# Fitting a nanobody to the helical face of a divalent cation tolerance protein

A binder at this site on the divalent cation tolerance protein from Cerasicoccus faced a mixed chemical problem. Helices and their adjoining loops placed alanine, valine, leucine, isoleucine and proline beside polar and acidic groups. Covering hydrocarbon is generally favorable, but stripping water from polar atoms is costly unless they find new partners.

Target sequence: MNPADPKIAIGWTTAPQREVAESIGRALVDQKLVACAQVTGPVTSIYRWQSKLCQEEEFRLILKFSANRQEAVRDALLALHPYDTPQWIVTLADSSSTDYAAWVGGG

Starting nanobody: QVQLVESGGGLVQAEGSLRLSCLVSGDVSNVVYMGWYRQAPGKQREFVARIWDFGSTDYADSVRGRFTISKDNSKKTLYLQMGSLQPEDTAVYYCRLGSIVAYWGQGTQVTVSS

A model of the two together, with the target as the first chain:
């Protein structure tokens, strides 16, 4: 990785339908907030909410972006997302191939 | 530059109907959904209805079957047709766009008397 390039960040969220995940991903890519949006699933989400065990089918949206855009991506995701409290977790890549990192950082 | 202006609120008797409108002005890119929320006195703002860019609609359980959301893209207007209104529907109703920036209208008061 070029020392001058910002690190790659990976954002994790889910959506209630595949089309919702796709629409959010498309908006973030089109606005150049993220380099890539990947929709996968379905996944089975198992969690406790208001003292009830819940199980739902959801779709995972994975976003790749420069770490220096992390706050802007978070704010946009929260504005776009239908849930009051959506999943939003960001991890930083320890390493990546040089060309891929340059592409993500270039936008 | 983007503004959402709600209209159509007012006082109505129980079992009555109202149609809310939300006029969108300005350019908004990548609108994923348009929706209605409401806030009754002393309560948190709650979701009412949403229409997605791909055409599907969602409704809160409390309004399903009584309210219908629709949009007219040529007029840049979102609608909420509210039927069988009850006193519990009394609230300020807000229009929202789901975009990379959340946009909210100023709200329109709906009051349902018994």
């Amino acid at each position: 990785m070029n020392p001058a390039d910002p690190k790659i960040a990976i954002g994790w969220t889910t959506a209630p339908q595949r089309e919702v995940a796709e629409s959010i991903g498309r908006a973030l890519v089109d606005q150049k907030l993220v380099a890539c949006a990947q929709v996968t699933g379905p996944v089975t989400s198992i969690y406790r909410w208001q003292s009830k065990l819940c199980q739902e089918e959801e779709f995972r949206l994975i976003l790749k972006f420069s770490a220096n855009r992390q706050e802007a991506v978070r704010d946009a995701l929260l504005a776009l997302h239908p849930y009051d409290t959506p999943q939003w977790i960001v991890t930083l890549a320890d390493s990546s191939s040089t060309d891929y990192a340059a592409w993500v950082g270039g936008g | 530059q983007v503004q959402l202006v709600e209209s159509g609120g007012g006082l109505v008797q129980a079992e009555g109907s109202l149609r809310l409108s939300c006029l969108v002005s300005g350019d908004v890119s990548n609108v994923v959904y348009m929706g209605w929320y409401r806030q009754a006195p002393g309560k948190q703002r709650e979701f009412v209805a949403r229409i997605w860019d791909f055409g599907s609609t969602d409704y809160a359980d409390s309004v399903r079957g009584r309210f219908t959301i629709s949009k007219d893209n040529s007029k840049k207007t979102l609608y909420l047709q509210m039927g069988s209104l009850q006193p519990e529907d009394t609230a300020v109703y807000y229009c929202r766009l789901g975009s990379i920036v959340a946009y909210w209208g100023q709200g329109t008061q709906v009051t349902v008397s018994s």

All structures and shifts in binding described here came from computation, not measurement. Residues are numbered sequentially along each chain rather than by an antibody convention.

In the starting model, the binder's CDR1 loop lay against target residues including S23, A27 and Q31. CDR2 reached target E19, V20, S23 and P82, while CDR3 met target Q31, L33, A76 and A79. Each mutant was made from, and compared with, the best design so far, called the template.

## S29H

With S29H, predicted binding came out about equal to the template's. The binder's S29, in CDR1, had hydrogen-bonded to target Q31, whereas histidine only grazed it. That bond apparently contributed little, and the template stayed unchanged.

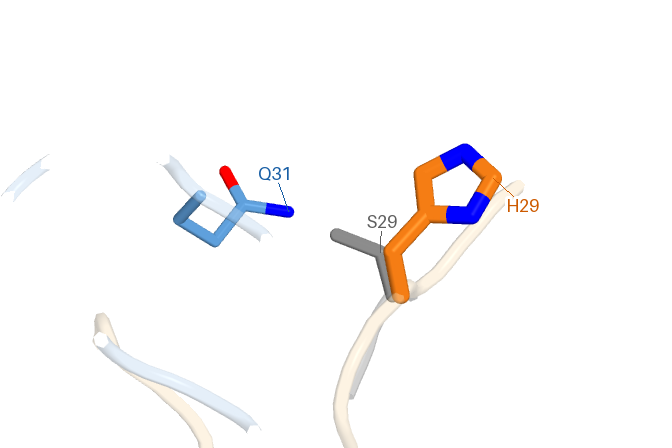
S29H beside target Q31, with the old side chain in gray, the new one in orange and the target in blue. Here and below, any dashes link polar atoms that lie close in one sampled model; a bond that most other predictions lack is treated as absent in the text.

## W52S and S99W

For W52S with S99W, predicted binding moved sharply downward. W52 in CDR2 had rested on target V20 and P82, while S99 in CDR3 had skimmed target A76, A79 and L80. The mutant could not be placed reliably and was dropped. Lost aromatic surface, crowding by the new tryptophan, or both could have been responsible.

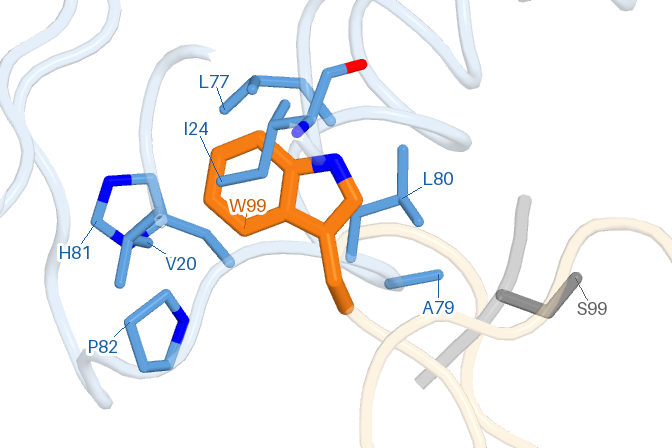
S99W laid onto the template's pose, near target V20, I24, A79, L80 and P82.

## R50S and R96L

Together, R50S in CDR2 and R96L in CDR3 strongly disfavored modelled binding. The binder's R50 had leaned against target P82, and its R96 had hydrogen-bonded to the backbone of target A79. Serine lacks arginine's reach, and a leucine side chain cannot donate a hydrogen bond. No dependable complex emerged, and the cost of each replacement remained unknown.

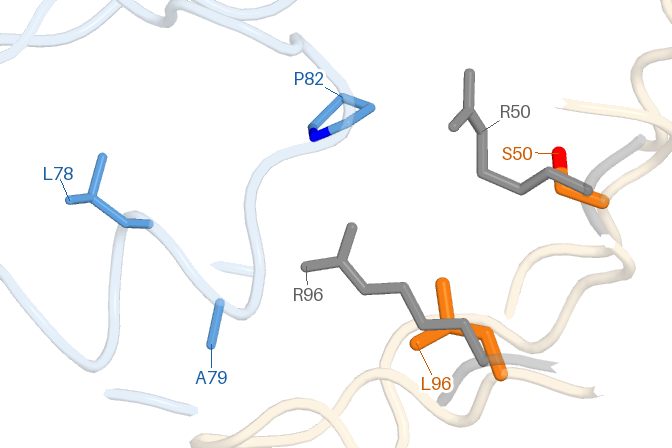
R96L and R50S with target L78, A79 and P82.

## R50E and I100T

With R50E and I100T, computed binding was far weaker than the template's, and the binder's placement became uncertain. R50E reversed the charge beside target P82. I100T put a smaller, polar side chain where CDR3 had fitted against target Q31, L33 and A76. Either could have hurt, and neither was kept.

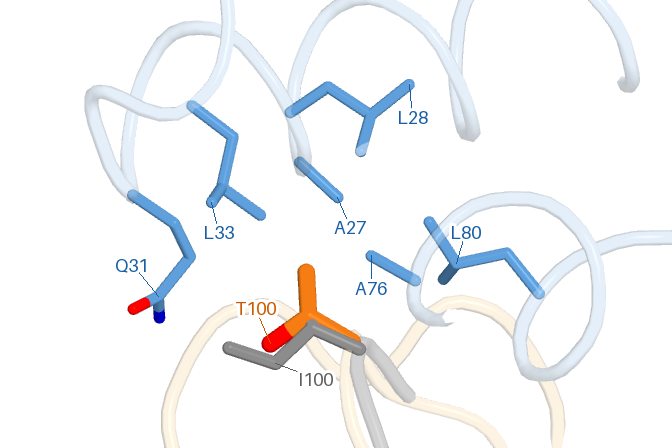
I100T among target A27, L28, Q31, L33, A76 and L80.

## D58L

D58L sent predicted binding steeply downward. The binder's D58, in CDR2, had only brushed target Q17, yet the discarded leucine mutant had no trustworthy bound arrangement. The contacts did not explain so large a loss.

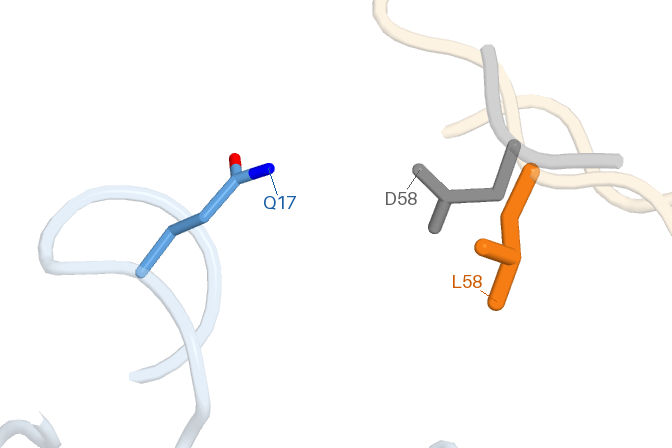
D58L near target Q17.

## N30D and I100V

N30D in CDR1 and I100V in CDR3 jointly favored predicted binding, and this mutant became the template. The binder's N30 had lain against target A27, D30 and Q31, hydrogen-bonding to the latter two. Aspartate preserved the packing and the bond to Q31, but exchanged the bond to target D30 for a close approach of like charges.

The binder's V100 retained isoleucine's contacts with target Q31, L33 and A76 and added target A27. A better fit of the smaller side chain may have outweighed the repulsion, although neither replacement was tested alone.

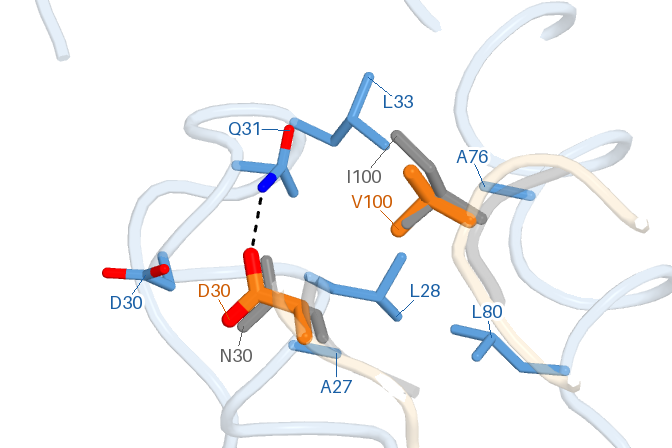
I100V and N30D with target A27, D30, Q31, L33 and A76.

## S29P and W52Y

With S29P and W52Y, modelled binding came out stronger, and both joined the template. Proline gave up serine's hydrogen bond to target Q31, while tyrosine covered target V20 and P82 as tryptophan had.

Elsewhere, binder Y33 settled against target P82, binder R50 gained a hydrogen bond to that proline's backbone, and binder S99 formed a backbone-to-backbone bond with target L80. The binder's D30 lost its packing against target Q31. The smaller ring may have allowed closer seating, or proline may have stiffened CDR1.

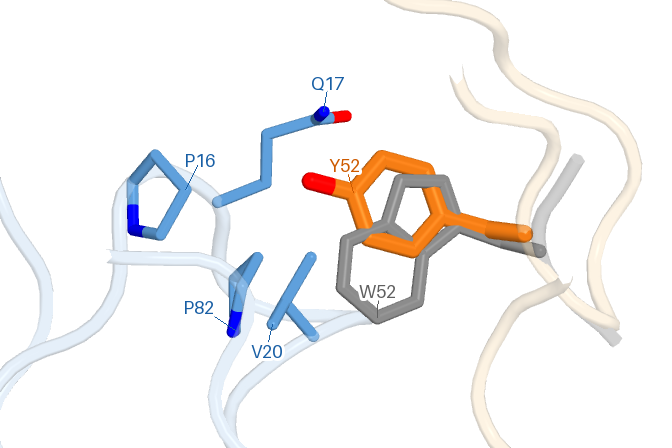
W52Y with target P16, Q17, V20 and P82.

## Y33Q and R50G

Predicted binding fell a long way for Y33Q with R50G, and the pair was set aside. Y33 in CDR1 and R50 in CDR2 had both pressed against target P82, with arginine also bonding to its backbone. Removing the ring and the long side chain plausibly left that proline uncovered, though the mutant gave no reliable structure to confirm this.

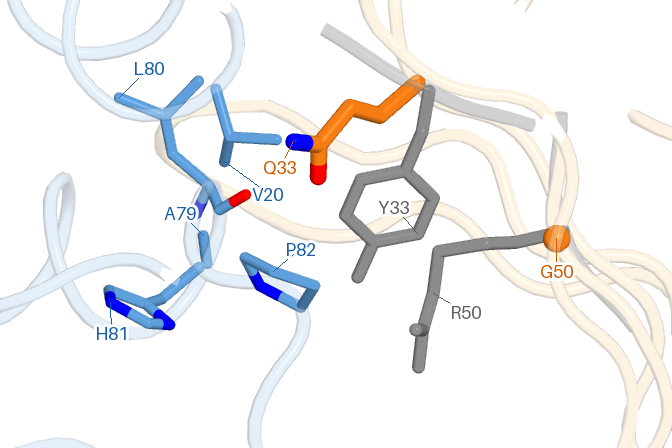
Y33Q and R50G superimposed on the template's pose, with target V20, H81 and P82.

## V32D and D53E

V32D in CDR1 with D53E in CDR2 heavily disfavored computed binding and left the complex poorly defined. The binder's V32 had nestled against target S23, I24 and L80, a largely nonpolar setting where burying a carboxylate would probably be costly. Glutamate's extra length might also have disrupted the hydrogen bond from binder D53 to target S23. The template stood.

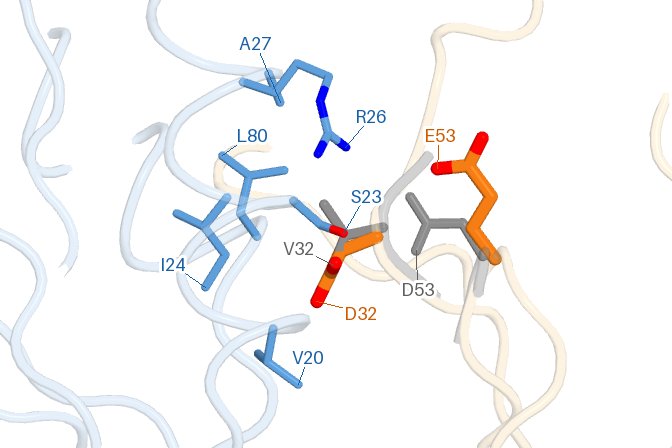
V32D and D53E laid onto the template's pose, near target S23, I24, R26 and L80.

## Y33R and V100A

With Y33R and V100A, predicted binding came out far weaker, with no convincing placement of the binder. Its Y33 had offered a ring to target P82, and its V100 had by then been touching target Q31, L33, A76 and L80. A flexible cation and a lone methyl group probably covered those surfaces less well. Neither was retained.

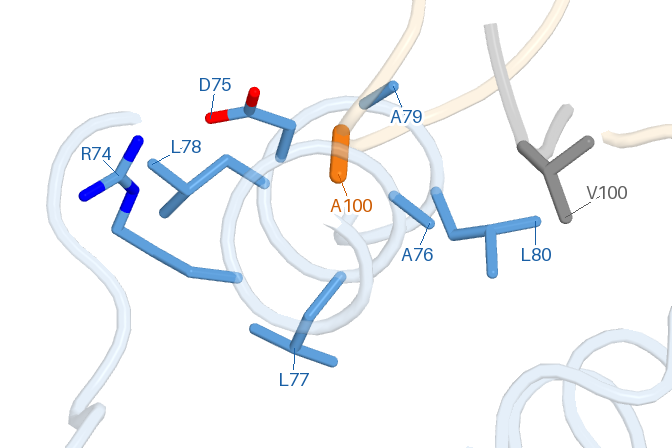
V100A overlaid on the template's pose, with target residues R74 through L80.

## D30V

For D30V, the direction of modelled binding was downward, so aspartate stayed. Valine still touched target A27 and D30 and removed the like-charge pairing, but lost the hydrogen bond to target Q31. This suggested that a polar side chain suited this spot better than plain hydrocarbon, even at some electrostatic cost.

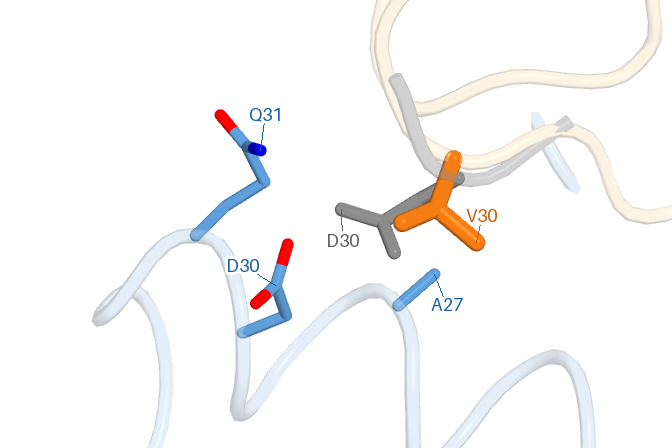
The binder's D30V beside target A27, D30 and Q31.

## F54R and V101Y

F54R in CDR2 with V101Y in CDR3 disfavored predicted binding and was not carried forward. The binder's F54 had covered target Q17, E19 and V20. Arginine kept only E19 and came close to the similarly charged target R26.

Binder position 101 made just glancing contact with target A79 before and after. Meanwhile, binder S56 gained a hydrogen bond to target Q17, and binder V100 lost target L33. Lost packing and repulsion at position 54 offered a plausible, unisolated explanation.

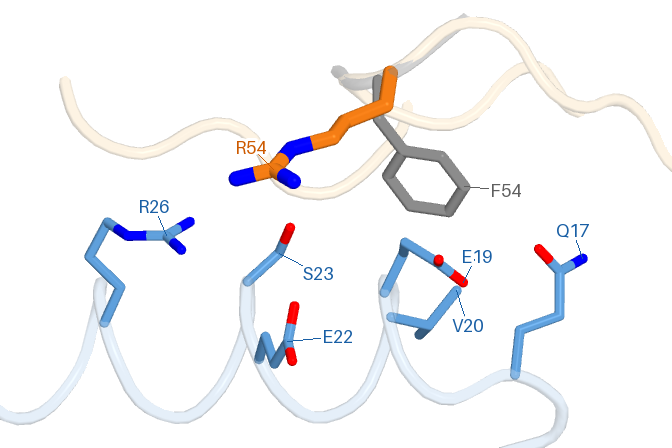
F54R with target Q17, E19, V20 and R26.

## V32Y

With V32Y, computed binding was far weaker than the template's, and valine stayed. The binder's V32 had fitted against target S23, I24 and L80, whereas the mutant found no well-defined fit. The space was probably too tight for an aromatic ring.

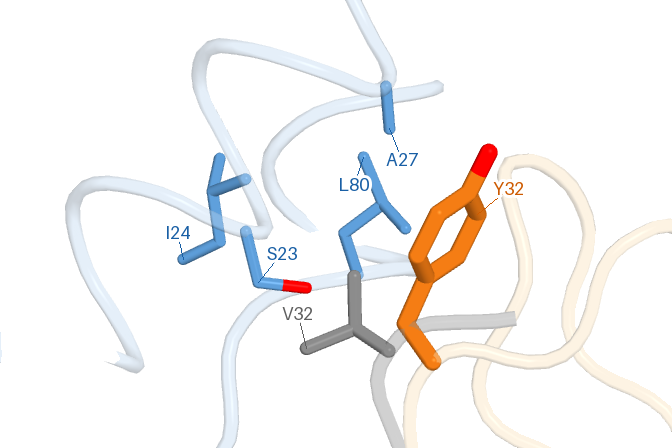
V32Y among target S23, I24, A27 and L80.

## D30T and Y33F

Predicted binding showed little movement for D30T with Y33F, leaving the template unchanged. Threonine retained target A27 but lost the packing and repulsion at target D30, along with the bond to target Q31. Phenylalanine kept target P82 and added target H81.

In this combination, neither the tyrosine hydroxyl nor the bond to Q31 appeared essential, although opposing effects could have cancelled.

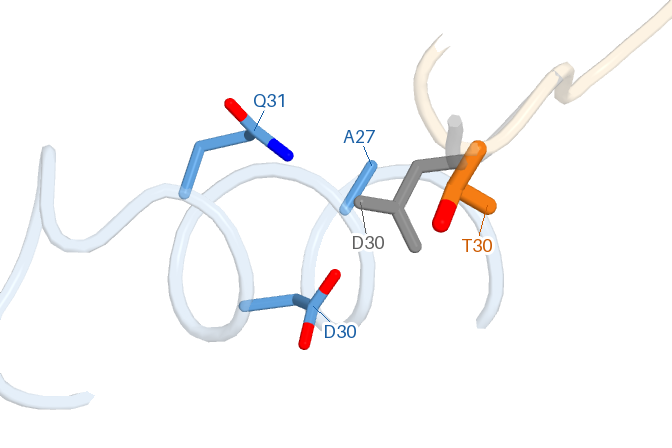
The binder's D30T with target A27, D30 and Q31.

## G98S

G98S within CDR3 favored modelled binding and entered the template. Glycine had scarcely reached target A79 and L80, whereas serine hydrogen-bonded to the backbone of A79. The neighboring binder S99 lost its backbone bond to target L80. The exchange was apparently worthwhile, perhaps helped by serine making the loop less flexible.

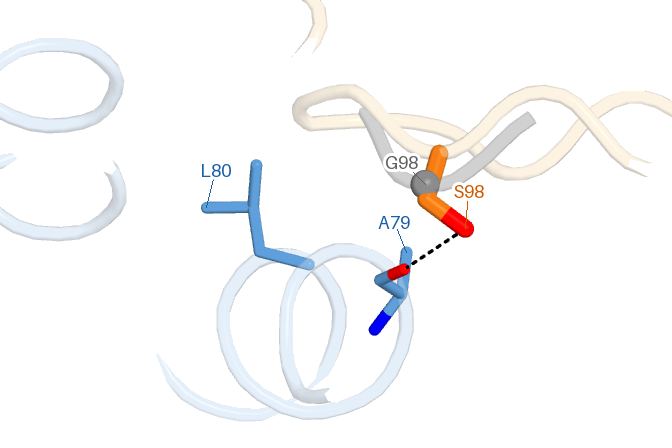
G98S beside target A79 and L80.

## A102V

With A102V, predicted binding came out about level with the template's, and alanine was retained. Both side chains at this CDR3 position rested on target A79, so the added carbons found no new partner.

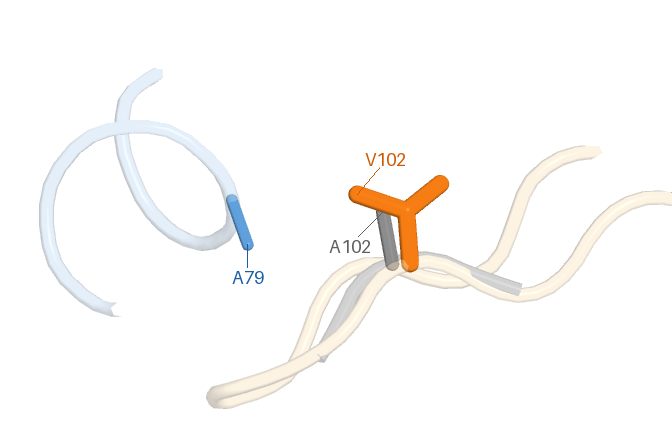
A102V next to target A79.

## R50G and S56N

For R50G with S56N, both in CDR2, computed binding dropped sharply, and neither was kept. Asparagine turned serine's faint contact with target Q17 into a hydrogen bond, and binder P29 gained packing against target Q31. However, glycine lost arginine's packing and backbone bond at target P82, and binder Y33 also came away from that proline. The gains apparently could not offset the losses around P82.

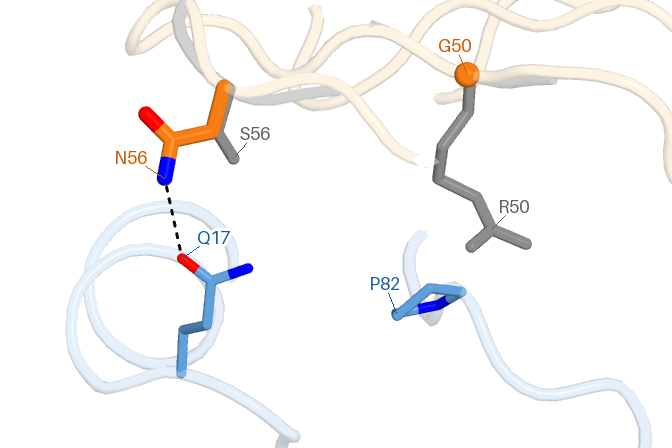
R50G and S56N with target Q17 and P82.

## D53N

D53N within CDR2 disfavored predicted binding, so aspartate remained. The binder's D53 had hydrogen-bonded to target S23, which asparagine hardly touched. Because the two side chains are similar in size, the likely difference was that a carboxylate accepts a hydrogen bond more strongly than an amide.

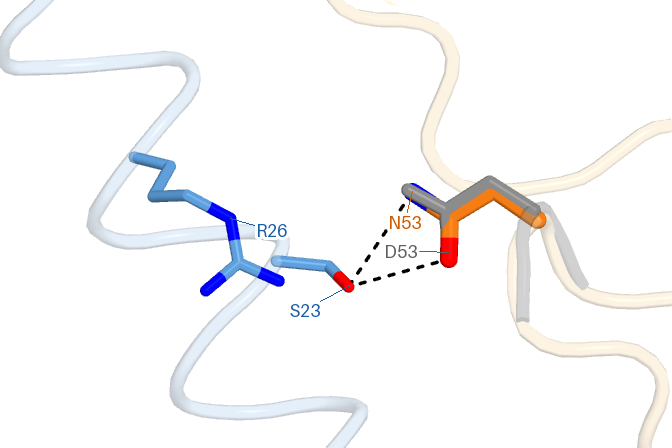
D53N with target S23 and R26.

## The resulting design

The best design carried S29P, N30D, W52Y, G98S and I100V. Its predicted binding was far better than the starting nanobody's, and its interface was modelled with confidence.

Final sequence: QVQLVESGGGLVQAEGSLRLSCLVSGDVPDVVYMGWYRQAPGKQREFVARIYDFGSTDYADSVRGRFTISKDNSKKTLYLQMGSLQPEDTAVYYCRLSSVVAYWGQGTQVTVSS

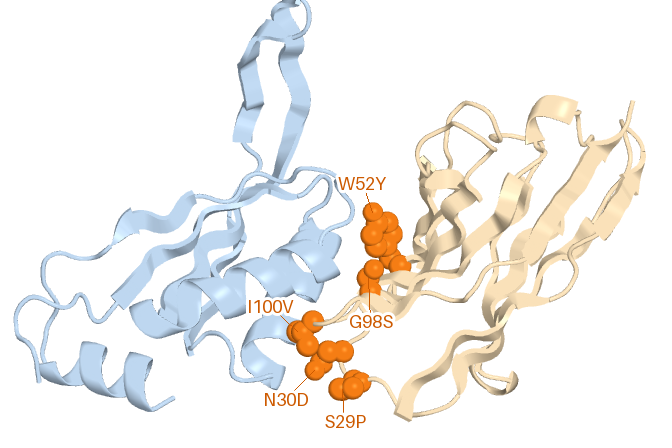
The whole final complex, with the target pale blue, the binder pale orange and side chains that differ from the start as orange spheres.

## What this target wants from a binder

The predictions favored compact hydrophobic side chains against the helices, with binder V32 on target I24 and L80, and binder V100 on target L33, A76 and L80. They favored aromatic rings at binder positions 33, 52 and 54, spanning target P82, V20 and E19. Binder R50 completed the cover of P82, and every mutant lacking it fared far worse, though each carried a second replacement.

The favored polar contacts ran from binder D53 to target S23, and from binder R96 and S98 to the backbone of target A79. Binder position 30 seemed to prefer a polar side chain, while positions 29 and 102 tolerated the replacements tried.

Single replacements argued against a bulky ring at binder position 32, valine at 30, a neutral amide at 53 and leucine at 58. With less certainty, paired replacements argued against charge at 32 or 54, losing the rings at 33 and 52 or the arginine at 96, bulk at 99, and alanine or threonine at 100.